The target was an acyl-CoA thioester hydrolase from Actinomycetes.

Target sequence: MSDQFSVRVSVRGYEIDGNGHVSSAVLMQYGQHSRWEALQAAGIDYDVLTARRVGPVSLEETIRYRHEVLAGDELDVTCSYHWGEGHTFRIEQELRRIDGILLAEIANIGGVLDLNSRRLVPDPASYWRQAAARPDVIGL

Starting nanobody, numbered sequentially along the chain: QLQLVESGGGLVQAGGSLRLSCTASGSTDAMGWFRQGPGKEREFVAYIFEVIGITYYADSVKGRFTISRDNAKNTLYLQMNSLKSEDTAVYYCAANTMGRFFLDVWGKGTRVTVSS

All structures and binding changes described here were predicted by computation, and none was observed experimentally.

The first candidate swapped R to S at binder position 100, where the arginine had only grazed target P56, V57 and S58. Predicted binding was essentially unchanged, and the starting design remained the parent sequence, on which further swaps were made. The serine rested against target V57, while binder F101 gained contact with target W36 and a backbone hydrogen bond to P56. The long, charged side chain had apparently contributed little.

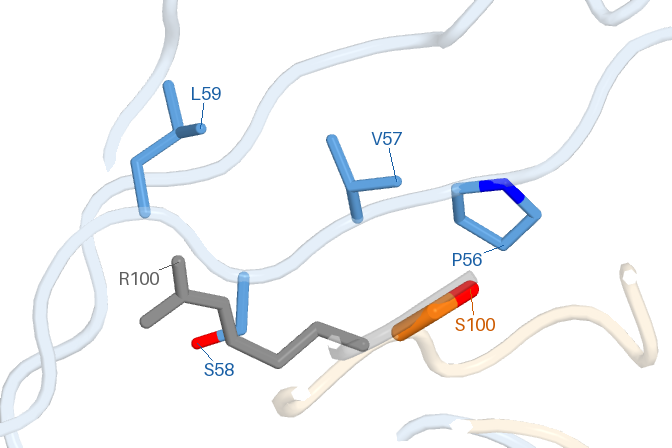
R to S at position 100, with the old side chain in gray, the new one in orange and target P56, V57, S58 and L59 in blue. Only one of the repeated predictions is pictured each time, with dashes for its possible hydrogen bonds; a bond that most other predictions lack is treated as absent in the text.

A swap of L to F at position 103 replaced a leucine that scarcely reached target Y46. It was predicted to strengthen binding and entered the parent sequence. The phenylalanine packed against Y46, and binder F101 gained contact with target W36. The larger ring probably bridged a gap to the helix bearing the tyrosine.

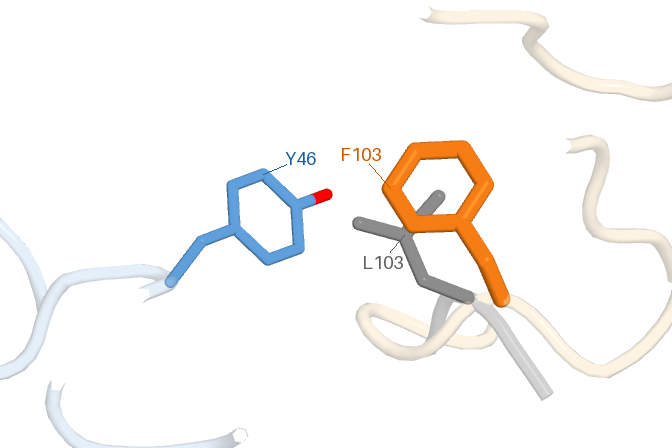
L to F at position 103, beside target Y46.

The next candidate changed Y to F at position 56, where the tyrosine had hydrogen-bonded to target H33 and lain against H33, W36 and E37. The swap was expected to hurt and was dropped. No reliable bound arrangement emerged, but since only a hydroxyl was removed, polar contact with this helix seemed to matter.

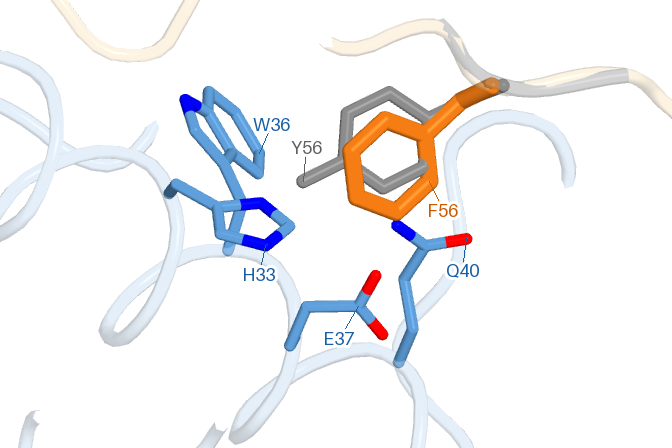
Y to F at position 56, with target H33, W36, E37 and Q40.

Swapping R to M at position 100 replaced an arginine that now brushed target Q32, P56 and V57. The candidate scored level with the parent sequence and was not kept. Methionine packed against target Q32 and W36, but binder F34 lost its contact with target Y46, as did binder F101 with target Q32. Gains and losses may have cancelled.

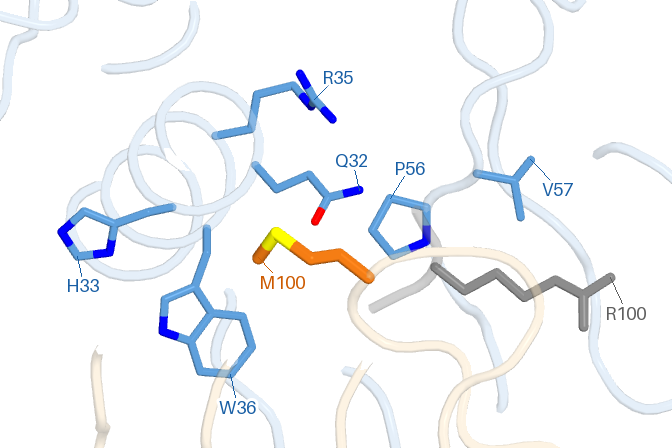
R to M at position 100, near target Q32, W36, P56 and V57.

The same loosely engaged site was then changed from R to F at position 100. No real effect on binding was predicted, so arginine stayed. The ring met target R35, P56, V57, S58 and I91, while binder F101 gave up target R35 and P56 for Y46. The adjacent rings appeared to compete for one surface.

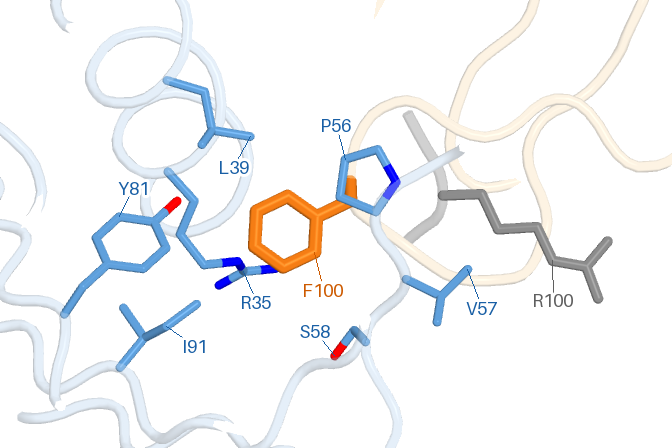
R to F at position 100, among target R35, P56, V57, S58 and I91.

A swap of F to N at position 102 removed a ring seated against target G55, V57, L113 and L115. It was predicted to destabilize the complex severely and was discarded. The candidate could not be placed with confidence; a small polar amide was presumably a poor match for this nonpolar patch of strand and loop.

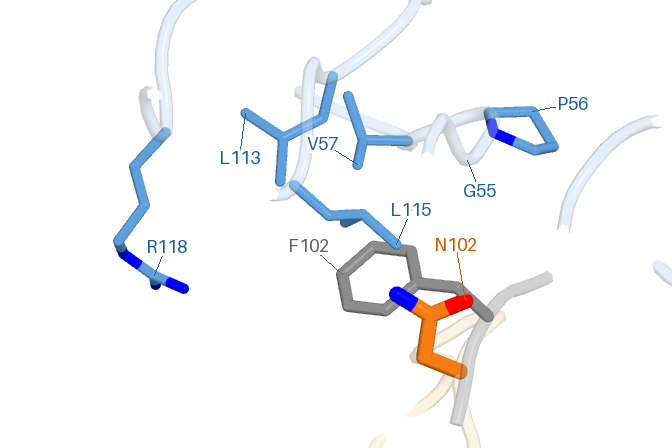
F to N at position 102, with target G55, V57, L113 and L115.

One candidate combined I to R at position 52 with F to L at position 101. The isoleucine had contacted target V26, Q29 and Y30, its backbone hydrogen-bonding to Y14 and Q29. The phenylalanine had touched target Q32, R35, W36, L39 and P56, sharing a backbone hydrogen bond with P56. The pair was far inferior by the score and was set aside. No dependable structure resulted. Burying a charge, losing a broad ring or both could have been responsible.

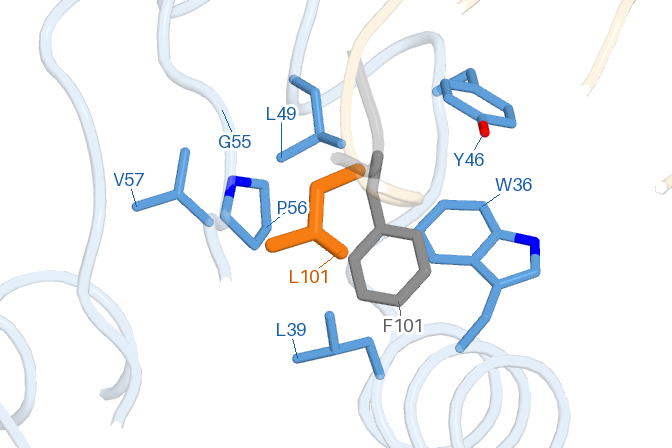
F to L at position 101, overlaid on the parent sequence's pose, with target W36, L39, Y46 and P56.

Changing N to E at position 96 altered a residue in marginal contact with target Y46. This was predicted to weaken binding, and asparagine was retained. The glutamate formed a hydrogen bond to target Q32, but binder F34 came away from target Y46. The new bond may not have repaid the lost packing and the cost of drawing a charge out of water.

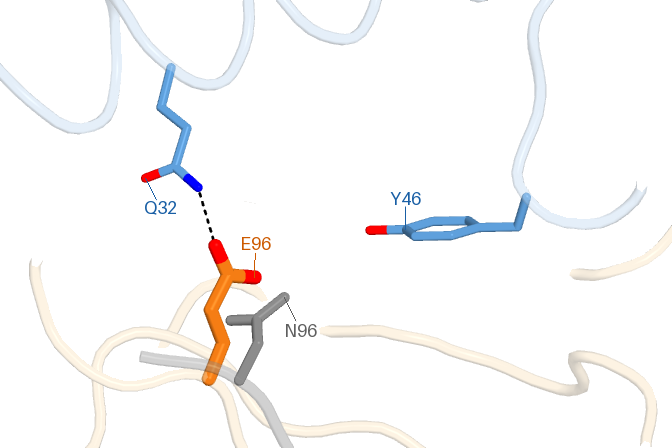
N to E at position 96, with target Q32 and Y46.

The swap of F to Q at position 49 replaced a ring lying across target Q29, Q32 and H33. It was expected to hurt greatly and went no further. Although the new geometry was uncertain, the result suggested that even this polar stretch of helix preferred a flat, rigid packing partner to a flexible amide.

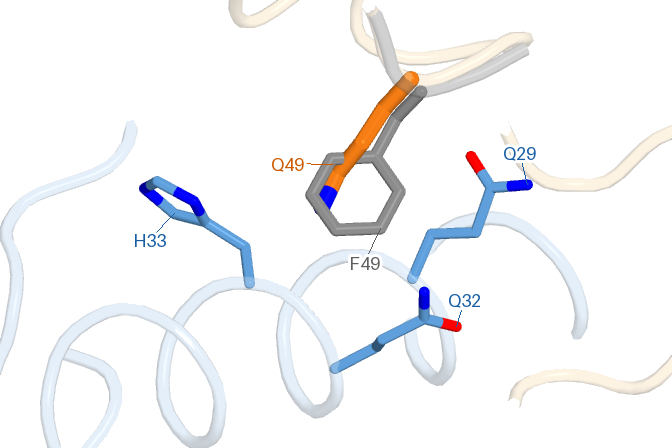
F to Q at position 49, beside target Q29, Q32 and H33.

Another candidate paired F to Y at position 49 with I to N at position 52. The phenylalanine had covered target Q29, Q32 and H33, and the isoleucine target V26, Q29 and Y30, with backbone bonds to Y14 and Q29. Binding was predicted to weaken sharply, and neither swap was kept. The model gave no trustworthy placement. Both swaps added polarity at packing sites, a plausible cause, but their effects could not be separated.

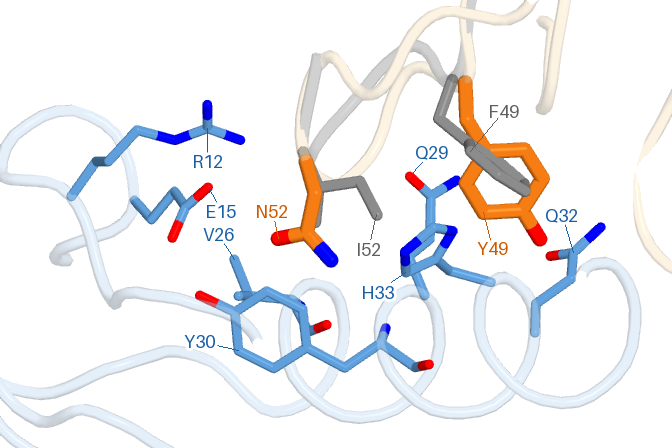
F to Y at position 49 and I to N at position 52, overlaid on the parent sequence's pose, with target V26, Q29, Y30, Q32 and H33.

With R to W at position 100, the bulkiest side chain replaced one that skimmed target Q32, P56 and V57. The swap was expected neither to help nor to hurt, and the parent sequence stood. Tryptophan settled on target V57 and L113, so added packing from this position again seemed to count for little.

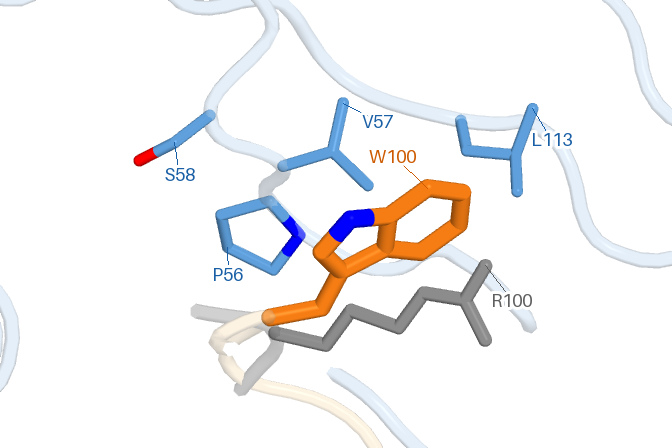
R to W at position 100, near target P56, V57, S58 and L113.

Next door, G to N at position 99 added a side chain where glycine had lightly touched target Q32, P56, V57 and S58. The predicted stability of the complex held steady, and glycine remained. The asparagine hydrogen-bonded to target Q32, R35 and E61, perhaps merely replacing bonds those groups otherwise made with water.

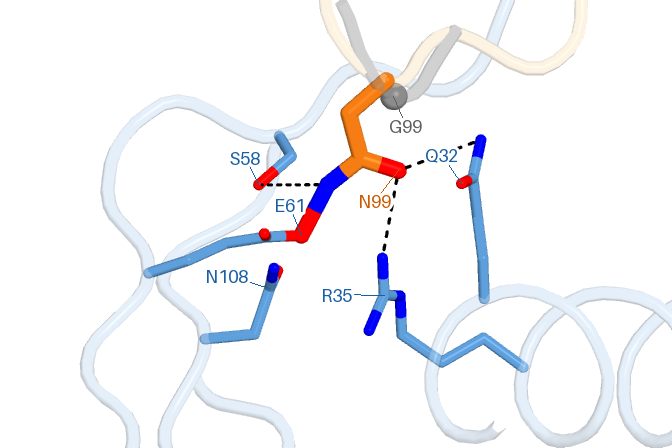
G to N at position 99, with target Q32, R35, S58 and E61.

The swap of V to L at position 51 lengthened a residue that contacted target V26 and Q29 and bonded to Q29 through its backbone. It was predicted to stabilize the complex and was carried forward. Leucine preserved those interactions and also reached target A25, so its extra carbon probably covered more of the helix surface.

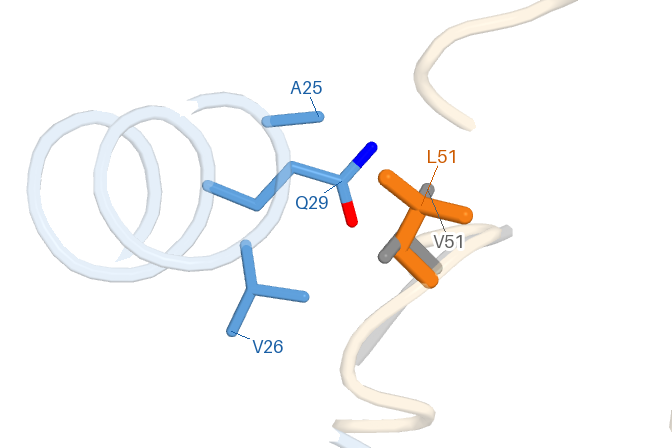
V to L at position 51, beside target A25, V26 and Q29.

The updated parent sequence then received D to Y at position 29 and I to K at position 52. Both old residues had made backbone hydrogen bonds to target Q29, and the isoleucine had also nestled against target V26, Q29 and Y30. The candidate was markedly inferior by the score and was rejected, with its binding geometry unresolved. Every polar replacement of binder I52 had now accompanied a large predicted loss, which suggested a need for hydrophobic packing there, although none had been tested alone.

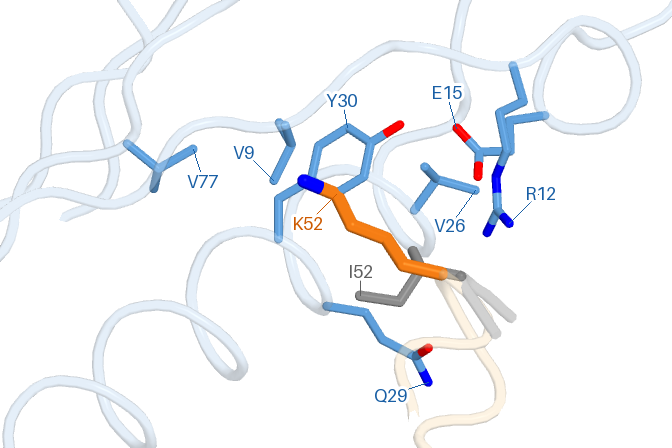
I to K at position 52, overlaid on the parent sequence's pose, with target R12, V26, Q29 and Y30.

Swapping I to S at position 54 shortened a side chain that leaned on target H33. This was predicted to weaken binding greatly, so isoleucine stayed. Serine hardly reached the histidine, implying that nonpolar cover over that ring mattered more than so small a patch might suggest.

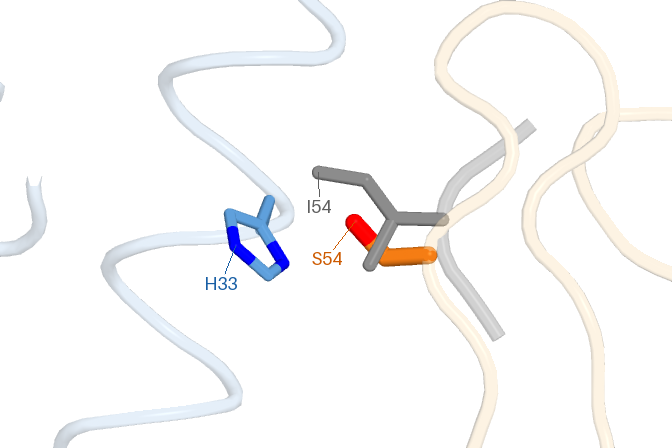
I to S at position 54, beside target H33.

A change of F to V at position 101 removed the ring that touched target Q32, R35, W36 and P56, at a residue whose backbone bonded to that of P56. It was expected to hurt and was not adopted. Valine held on to target W36 and P56 but lost Q32 and R35, and its backbone bonded to target Y46 instead. Binder Y47 gained a hydrogen bond to target W36, and binder F102 met target P56, yet these adjustments apparently could not replace the ring's reach.

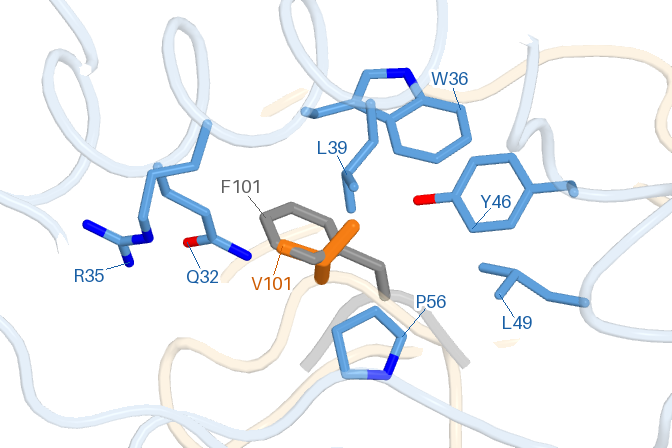
F to V at position 101, among target Q32, R35, W36, Y46 and P56.

A further candidate joined E to V at position 50 with Y to R at position 56. The glutamate had only brushed target Q29, whereas the tyrosine had hydrogen-bonded to target H33 and E37 and packed against W36, E37 and Q40. The pair was far superior by the score, and both swaps entered the parent sequence. Valine remained at the fringe of target Q29, while arginine formed a salt bridge with target E37 and both lay against and hydrogen-bonded to Q40. Binder Y47 also bonded to target Q40, and binder F49 and F103 reached target W36. Charge pairing offered a likely explanation, but removing the glutamate could also have contributed.

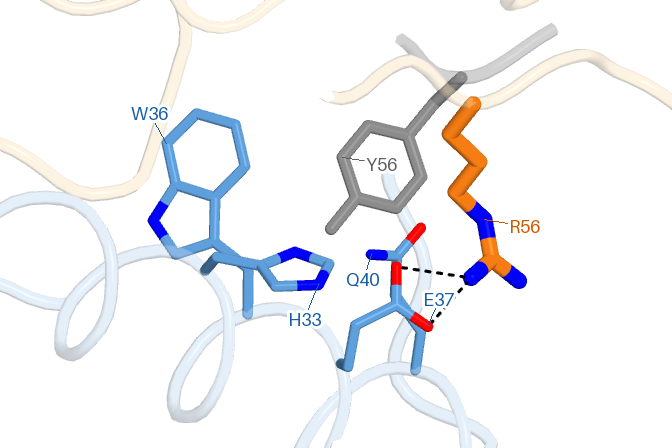
Y to R at position 56, with target H33, W36, E37 and Q40.

The swap of R to S at position 56 then removed the side chain engaging target E37 and Q40. It was predicted to destabilize the complex, and arginine was retained. Serine lost the salt bridge and kept only a glancing contact with Q40. Together with the phenylalanine result, this suggested that the position needed both reach and a polar tip.

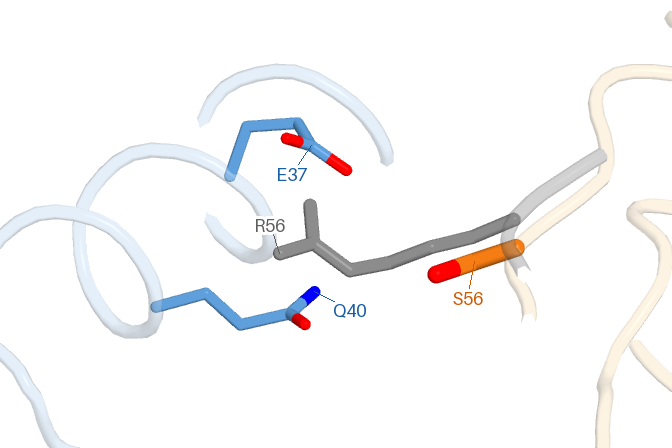
R to S at position 56, beside target E37 and Q40.

The best design overall carried E to V at position 50, V to L at position 51, Y to R at position 56 and L to F at position 103. It was far superior to the start by the score, and its interface was modelled with confidence.

Final sequence: QLQLVESGGGLVQAGGSLRLSCTASGSTDAMGWFRQGPGKEREFVAYIFVLIGITRYADSVKGRFTISRDNAKNTLYLQMNSLKSEDTAVYYCAANTMGRFFFDVWGKGTRVTVSS

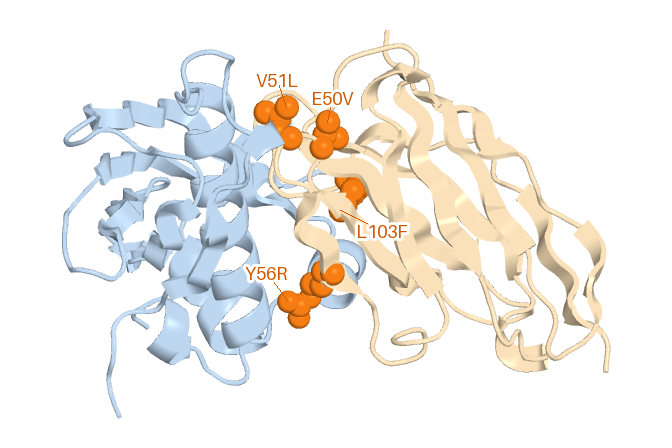
The whole final complex, with the target in pale blue, the binder in pale orange and side chains differing from the start as orange spheres.

Taken together, the predictions favored a binder that covered the target's helices with hydrophobic side chains. Binder L51 and I52 lay over target A25, V26, Q29 and Y30 and, like binder D29, held target Q29 through backbone hydrogen bonds. Binder I54 covered target H33, and the ring of binder F49 extended from target Q29 to W36. Aromatic rings were also preferred at binder position 101, against target Q32, R35, W36 and P56; at 102, against target G55 and L115; and at 103, against target W36 and Y46. Position 56 called for a long polar side chain, with arginine facing target E37 and Q40 in the best design, alongside valine at binder position 50.

The predictions disfavored small or polar replacements at binder positions 49, 54 and 102, and probably 52, as well as a smaller side chain at 101, glutamate at 96 and loss of polar reach at 56. Extra contacts from positions 99 and 100 brought no predicted gain.